Scientist: The target is a bacterial (S)-ureidoglycine aminohydrolase cupin domain-containing protein, possibly one domain of it: MATLVLLPGEKYREFNQGGLALTLSAIEAVSLDHVLLDDDPINRDWIIFGTPVARSAQWSASKDGTTTTHVWDCTKGRFRWYFHADEIVHIIEGSVTVQGDGIAKRTLGVGDAALFRAGSWSEWEVEEYVRKHAILSSPLHPTVSFGVRAARRIARVFRPKAK

The starting binder is an antibody Fv: VH: QVQLVQSGAEVKKPGASVKVSCKASGYTFTDHAIHWVRQAPGQGLEWMGWIDPDKGETNYAQKVQGRVTMTADTSTSTAYMDLRSLRSDDTAVYYCARYDIDRSLDVWGQGTTVTVSS VL: DIVMTQTPLSLSVTPGQPASISCKSSQSLVDEDGIIFLYWYLQKPGQPPQLLIYEVSKRASGVPDRFSGSGSGTDFTLKISRVEAEDVGIYYCMQNRYNIYTFGQGTKVEIK

Structure prediction before any mutation:
Amino acid sequence: MATLVLLPGEKYREFNQGGLALTLSAIEAVSLDHVLLDDDPINRDWIIFGTPVARSAQWSASKDGTTTTHVWDCTKGRFRWYFHADEIVHIIEGSVTVQGDGIAKRTLGVGDAALFRAGSWSEWEVEEYVRKHAILSSPLHPTVSFGVRAARRIARVFRPKAK
Amino acid sequence: QVQLVQSGAEVKKPGASVKVSCKASGYTFTDHAIHWVRQAPGQGLEWMGWIDPDKGETNYAQKVQGRVTMTADTSTSTAYMDLRSLRSDDTAVYYCARYDIDRSLDVWGQGTTVTVSS
Amino acid sequence: DIVMTQTPLSLSVTPGQPASISCKSSQSLVDEDGIIFLYWYLQKPGQPPQLLIYEVSKRASGVPDRFSGSGSGTDFTLKISRVEAEDVGIYYCMQNRYNIYTFGQGTKVEIK
């Protein structure tokens, strides 16, 4: 699931910094155009047409690991993509045409964004090239999510300043 | 309503060709591939291939590769399957089916009976 | 091509009784991302096939909840909790891994 991988610009150290299993800087910042990408071949079962070449890199993660941020790029091709997590996509270079349940084909270019909900497929078609920033948020099980929301509401009402 | 309506039954001699049509309605034709599946008398289902109406891309099953051509006319929302060099074992009901990204082959045409006999 | 093998090939059921159909694939239908490429279809007499179940266990629109699918890897099962007269027909499993579509031989379900 969540990968404990040190990101560019992050320094991991073996010393105490506020009750954590992975030590992170308070702020992580990158220039998305300069994130170095590694080969990340598309699942061959998902390729519809062509020989798309995809690359990616995770550049940050939330403290609990449920949210990760990525840069991804891809060359010409057409493929299906299954989203195990909610994925918010921002196009930062090139374009991609997407379609899925509840939406007709739509081309996303620089400055466009889309949310792809967990548990769904979409079809992606890259005419030439696309580079995106992606934020992946793994949904908690509904029972766990309800418990977390309930606990936060109770803590806000009854115990705002214990520290 | 999503609907696929196919052309009528055909009787052909060995060596001839047949072209079956599949007219789509109730959805955006260019958003979904059309698959072709056949069923010989008393037999199961055999996949033949698909066409993407938007770009004309095709993928054919190996068994019919070289004998089949799938086309689409976006102006009439109609897909076609042309099977050449017919043999008696091509006698079957030929179905078109719409591909859905989540549900795969979710809507089927009524079928077209093709009989190949000397 | 991935071979799909159904058992039984024929099933005669007393109305209101359960039925179970097995489908085995010659290769795993689970990909590296955990997606499972298994579907069930019903072909009623004189009709084209209709989708019942997609992604192993998800019911298509309008399919009653007495139909359920399960399984993983190479072994899959379709269950009908209480067979009704309208359930008569031939049931097919189908897979589309690697973008090649193959069907099982079919299981004919009849009412006693």

How does it sit?

Colleague: Every structure and outcome here is a prediction from a modelled interface, with nothing measured. Numbering runs sequentially along each chain. VH CDR-H2 meets target I48, F49 and a charged patch around R78 and E125, while CDR-H3 lies against target R80 and W121 through E123. The VL loops gather around target N43, D45 and W46.

Scientist: What does VH E57Y do?

Colleague: The CDR-H2 glutamate rests against target F49 and forms a salt bridge with R78. The variant comes out ahead in the prediction and becomes the working design. Tyrosine lies against both target residues, so its broad ring may repay the lost charge pair in this setting, even though VH D102 loses contact with target W121.

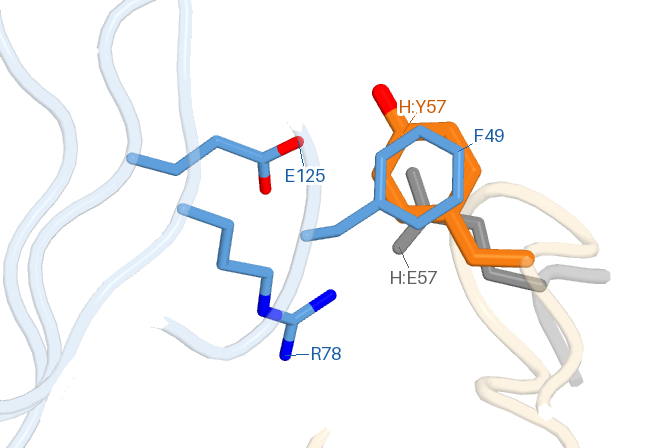
VH E57Y beside target F49, R78 and E125, with the old side chain gray, the new one orange and target residues blue. These views use one predicted model apiece and draw its polar contacts as dashes; the discussion ignores those that don't recur across predictions.

Scientist: And VL N99V, in CDR-L3?

Colleague: In the working design, this asparagine only grazes target I47 and I48. The modelled interface deteriorates sharply, and no reliable pose emerges. The amide hydrogen-bonds to the target I47 backbone in the starting model, so valine may remove a useful polar anchor.

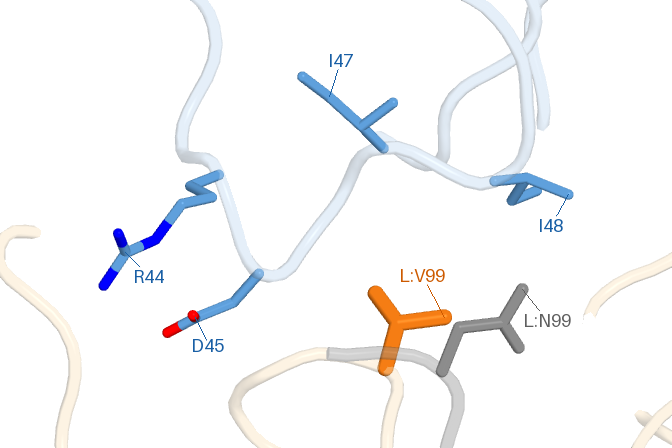
VL N99V near target R44, D45, I47 and I48.

Scientist: What about VH R103K?

Colleague: This CDR-H3 arginine brushes target D101. The prediction is essentially unchanged, so arginine stays. Lysine makes no lasting contact, and there is probably little to lose at this stage.

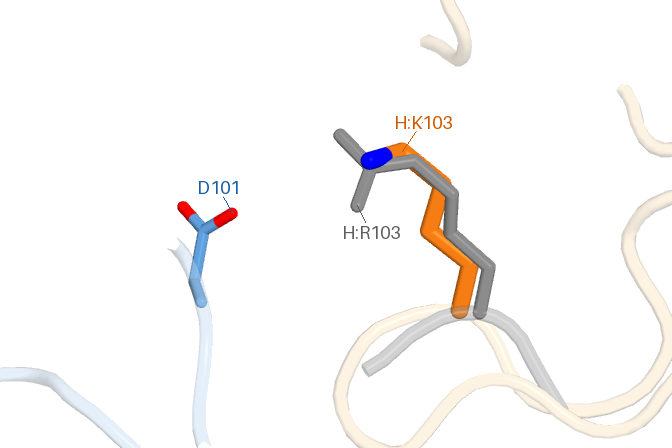
VH R103K near target D101.

Scientist: How does VL D31Q fare?

Colleague: The CDR-L1 aspartate hydrogen-bonds to target N43 and W46, though it sits near the similarly charged D45. Glutamine is strongly disfavored by the calculation, which cannot place the binder with confidence. Those bonds may need the shorter side chain, outweighing any relief from repulsion.

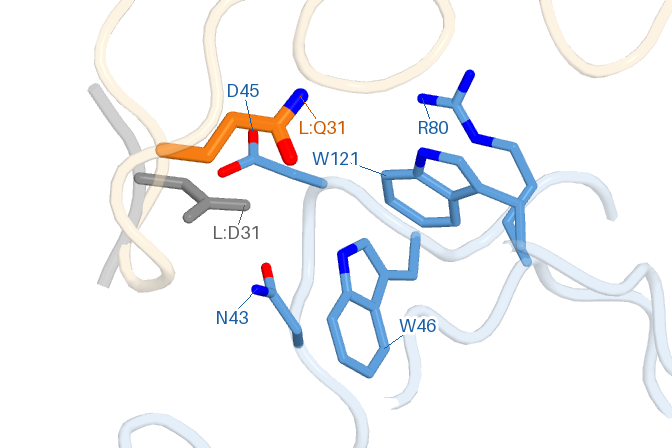
VL D31Q among target N43, D45, W46, R80 and W121.

Scientist: What happens with VL F37Y in the same loop?

Colleague: Phenylalanine leans on target D45. The modelled interface improves, and the mutation joins the working design. Tyrosine keeps that contact and adds a hydrogen bond to target W46, so its hydroxyl is the likely source of the gain.

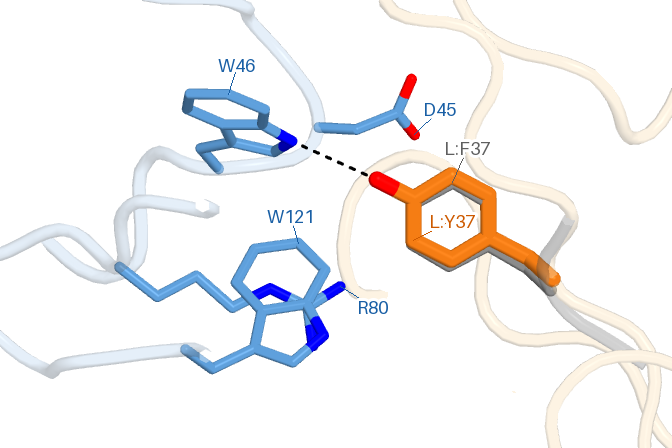
VL F37Y with target D45, W46, R80 and W121.

Scientist: And nearby VL D33Y?

Colleague: Aspartate hydrogen-bonds to target N43, rests against W46 and bonds through its backbone to H84. This variant comes out far behind in the prediction. Tyrosine touches the same residues but loses the bond to target N43. VL D31 also loses its bond to target W46, and VL E32 its contact with target N43, suggesting that the bulky ring disturbs the loop's polar network.

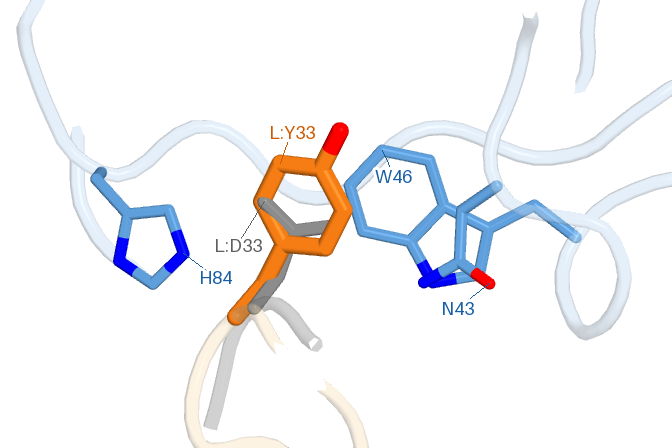
VL D33Y beside target N43, W46 and H84.

Scientist: What does VH A33L change?

Colleague: This CDR-H1 alanine has no consistent target contact. The variant comes out about level and is not kept. Leucine just reaches target I48 and R78. Elsewhere, VH I101 gains a backbone hydrogen bond to target R80, while VH K55 loses its salt bridge to target E125 and VL D33 its bond to target H84. These shifts may cancel.

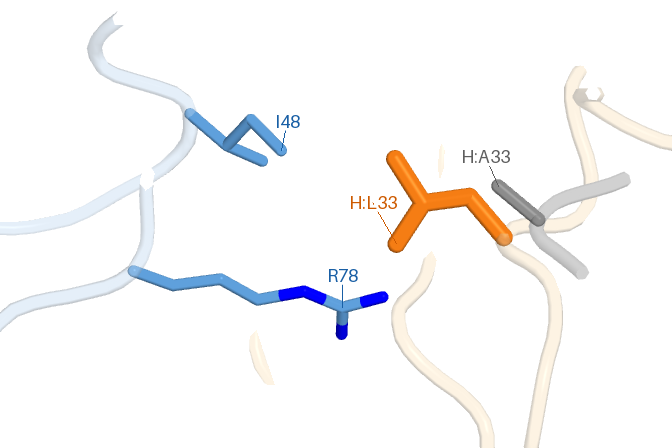
VH A33L near target I48 and R78.

Scientist: What about the reversion VH Y57E?

Colleague: Tyrosine now lies against target F49 and R78 and hydrogen-bonds to E125. The calculation disfavors the reversion. Glutamate keeps the target F49 contact and restores the R78 salt bridge, which apparently falls short of what tyrosine offers here.

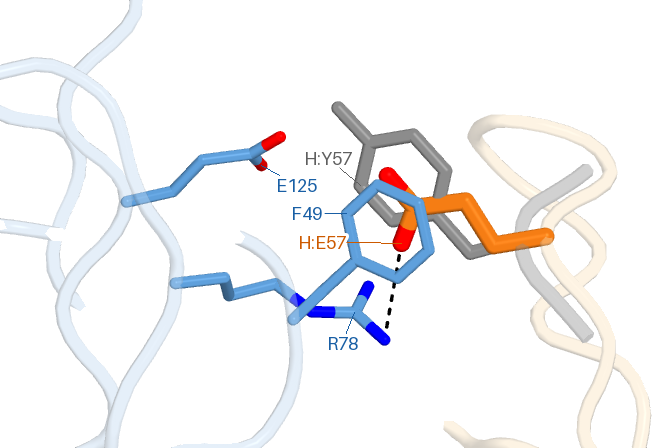
VH Y57E beside target F49, R78 and E125.

Scientist: And VH Y57D?

Colleague: Starting from those same tyrosine contacts, the modelled interface deteriorates. Aspartate touches only target F49. It has no ring and is probably too short to pair with target R78.

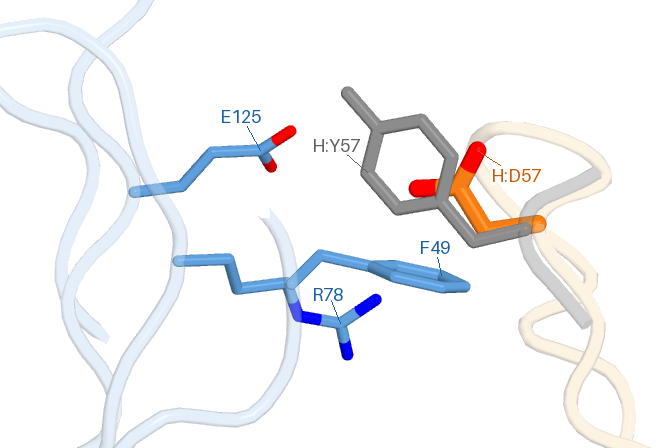
VH Y57D beside target F49, R78 and E125.

Scientist: How about VH Y57H?

Colleague: Again the mutation replaces the tyrosine touching target F49, R78 and E125. The prediction hardly moves, and tyrosine stays. Histidine also touches only target F49, so contacts alone do not separate it from aspartate. A largely uncharged ring may simply suit that surface.

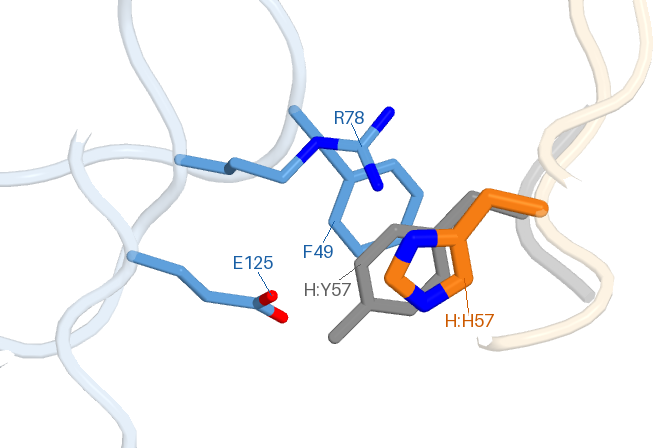
VH Y57H beside target F49, R78 and E125.

Scientist: What does VH I101T do in CDR-H3?

Colleague: Isoleucine nestles against target R80, W121, S122 and E123. The calculation has no real preference, so it remains. Threonine still touches target W121 and E123, hydrogen-bonds to E123 and bonds through its backbone to R80. Polar contacts seem to compensate for reduced packing.

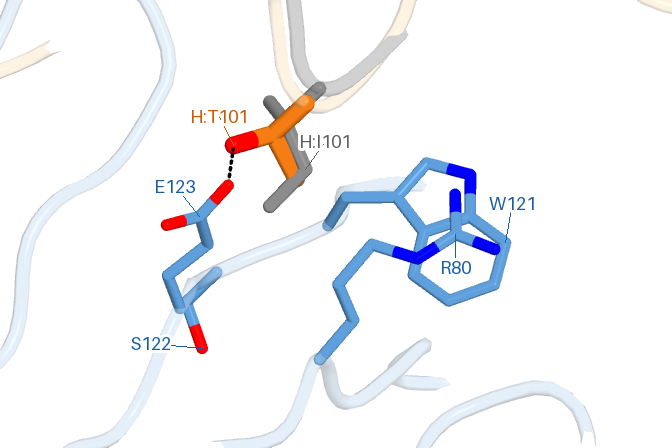
VH I101T with target R80, W121, S122 and E123.

Scientist: And VL Y37K?

Colleague: Tyrosine rests on target D45 and hydrogen-bonds to W46. Lysine comes out behind in the prediction. It gives up those contacts and lies against target W121, close to the positive R80. Both the missing ring and charge repulsion could contribute.

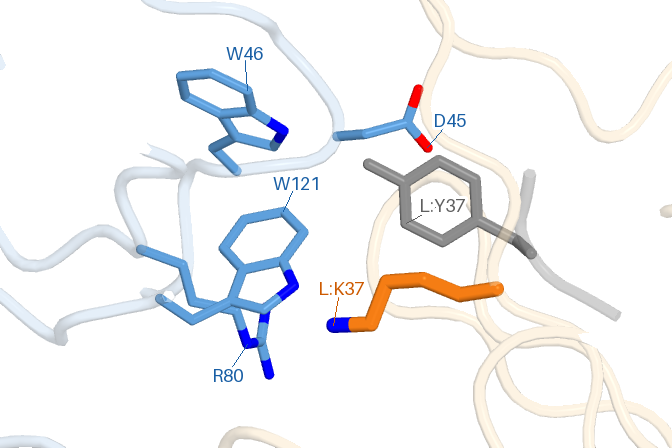
VL Y37K with target D45, W46, R80 and W121.

Scientist: What about VH T30I?

Colleague: This CDR-H1 threonine hydrogen-bonds to target K105 through its backbone. The modelled interface holds steady, and the mutation is not kept. Isoleucine preserves the bond, which probably explains the tolerance, although VH K55 loses its salt bridge to target E125.

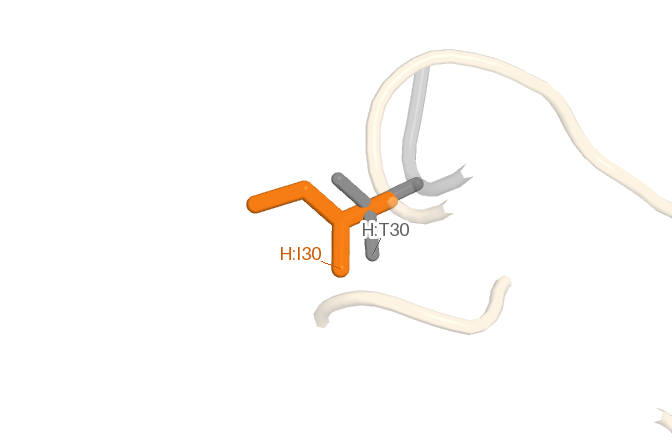
VH T30I, with no target residue close enough to draw.

Scientist: How does VL R97G fare?

Colleague: The CDR-L3 arginine lies against target D45 and forms a salt bridge with it. The calculation heavily disfavors glycine and gives no dependable pose. Losing the charge partner for target D45 is a plausible cause, and glycine may also loosen the loop.

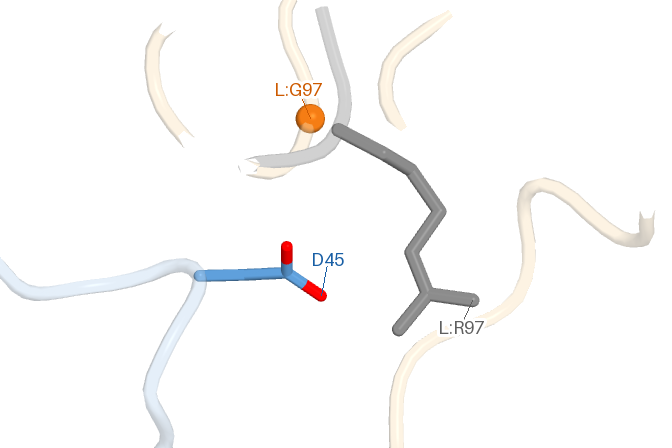
VL R97G near target D45.

Scientist: And VH D102V?

Colleague: This CDR-H3 aspartate sits near another negative charge, target D101. Valine is favored by the calculation and enters the working design. It fits against target D101 and W121, while VH I101 gains contact with target D101 and a backbone bond to target R80. Removing repulsion and adding nonpolar packing may both help.

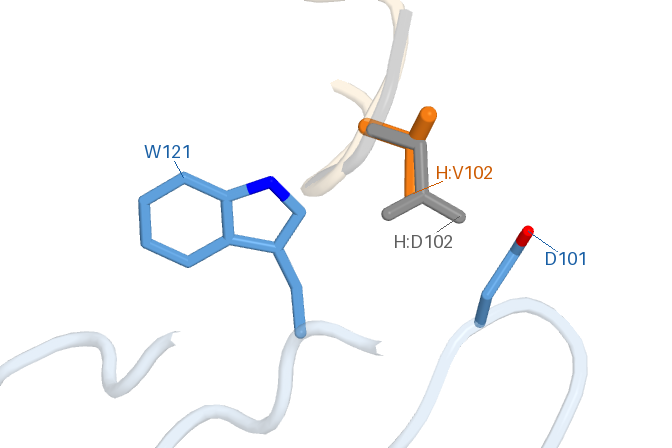
VH D102V beside target D101 and W121.

Scientist: What does VH Y57E do in this background?

Colleague: Here tyrosine touches only target F49. The variant comes out about even, so tyrosine stays. Glutamate contacts target F49 and pairs with R78, though near the negative E125. Tyrosine's earlier advantage may depend on contacts it no longer makes.

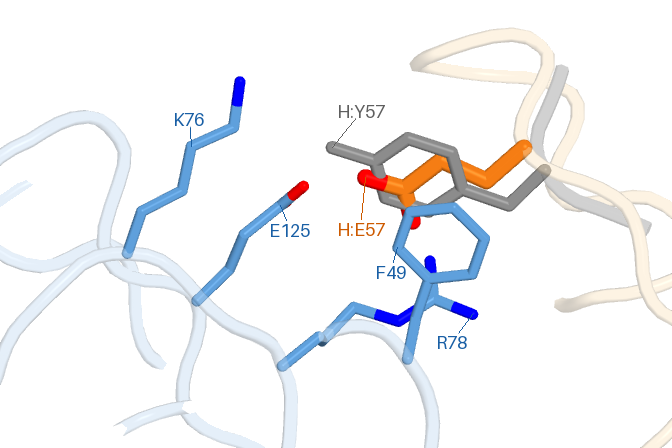
VH Y57E among target F49, K76, R78 and E125.

Scientist: What about VH S104Q?

Colleague: This CDR-H3 serine makes no persistent target contact. The modelled interface improves, and glutamine is carried forward. It only skims target R80, which hardly explains the gain. The effect may be indirect: VL E55 gains a hydrogen bond to target W121, VH W50 reaches target F49, and VH I101 shifts its packing from target R80 and W121 toward G100.

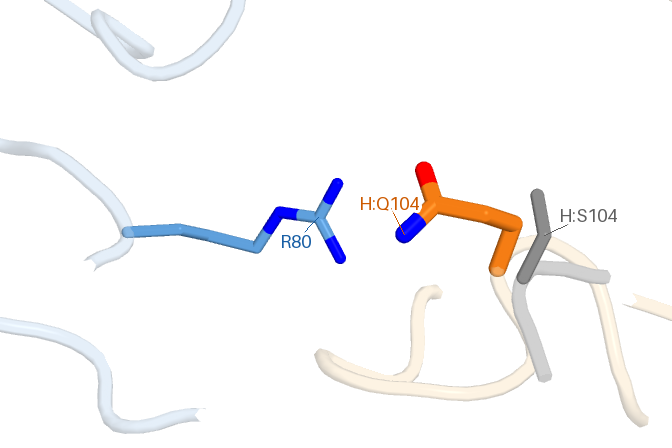
VH S104Q near target R80.

Scientist: Which design is best overall?

Colleague: VH E57Y+D102V+S104Q with VL F37Y comes out far ahead of the start in the prediction, with a confidently modelled interface: VH: QVQLVQSGAEVKKPGASVKVSCKASGYTFTDHAIHWVRQAPGQGLEWMGWIDPDKGYTNYAQKVQGRVTMTADTSTSTAYMDLRSLRSDDTAVYYCARYDIVRQLDVWGQGTTVTVSS VL: DIVMTQTPLSLSVTPGQPASISCKSSQSLVDEDGIIYLYWYLQKPGQPPQLLIYEVSKRASGVPDRFSGSGSGTDFTLKISRVEAEDVGIYYCMQNRYNIYTFGQGTKVEIK

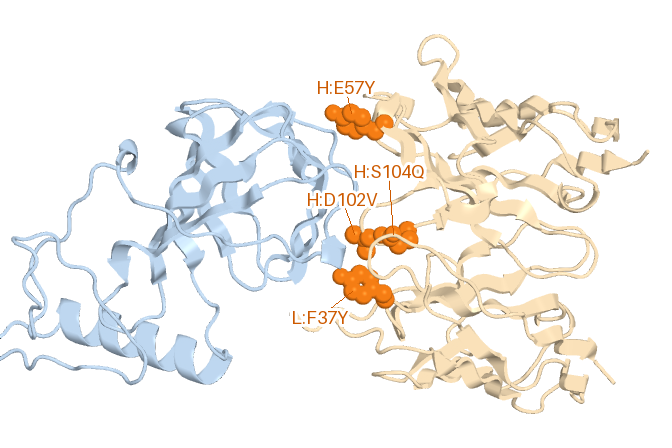
The final complex, with the target pale blue, the binder pale orange and side chains that differ from the start as orange spheres.

Scientist: So what does this target want from a binder?

Colleague: The predictions favor a precise polar fit around target N43 through I47. That means short hydrogen-bonding side chains at VL D31, D33 and N99, a positive partner for target D45 at VL R97, and a hydroxyl-bearing ring at VL Y37 to reach target W46.

On VH, they favor a small nonpolar residue at 102 against target D101 and W121, and glutamine at 104. VH 101 accepts isoleucine or threonine. A ring at VH 57 suits target F49, though its edge over glutamate depends on the background. VH W50, D52, D54 and K55 also carry modelled contacts, but no variant tests them.

The calculation argues against lengthening, bulking up or stripping the polar VL anchors, and against placing like charges beside target R80 or D101.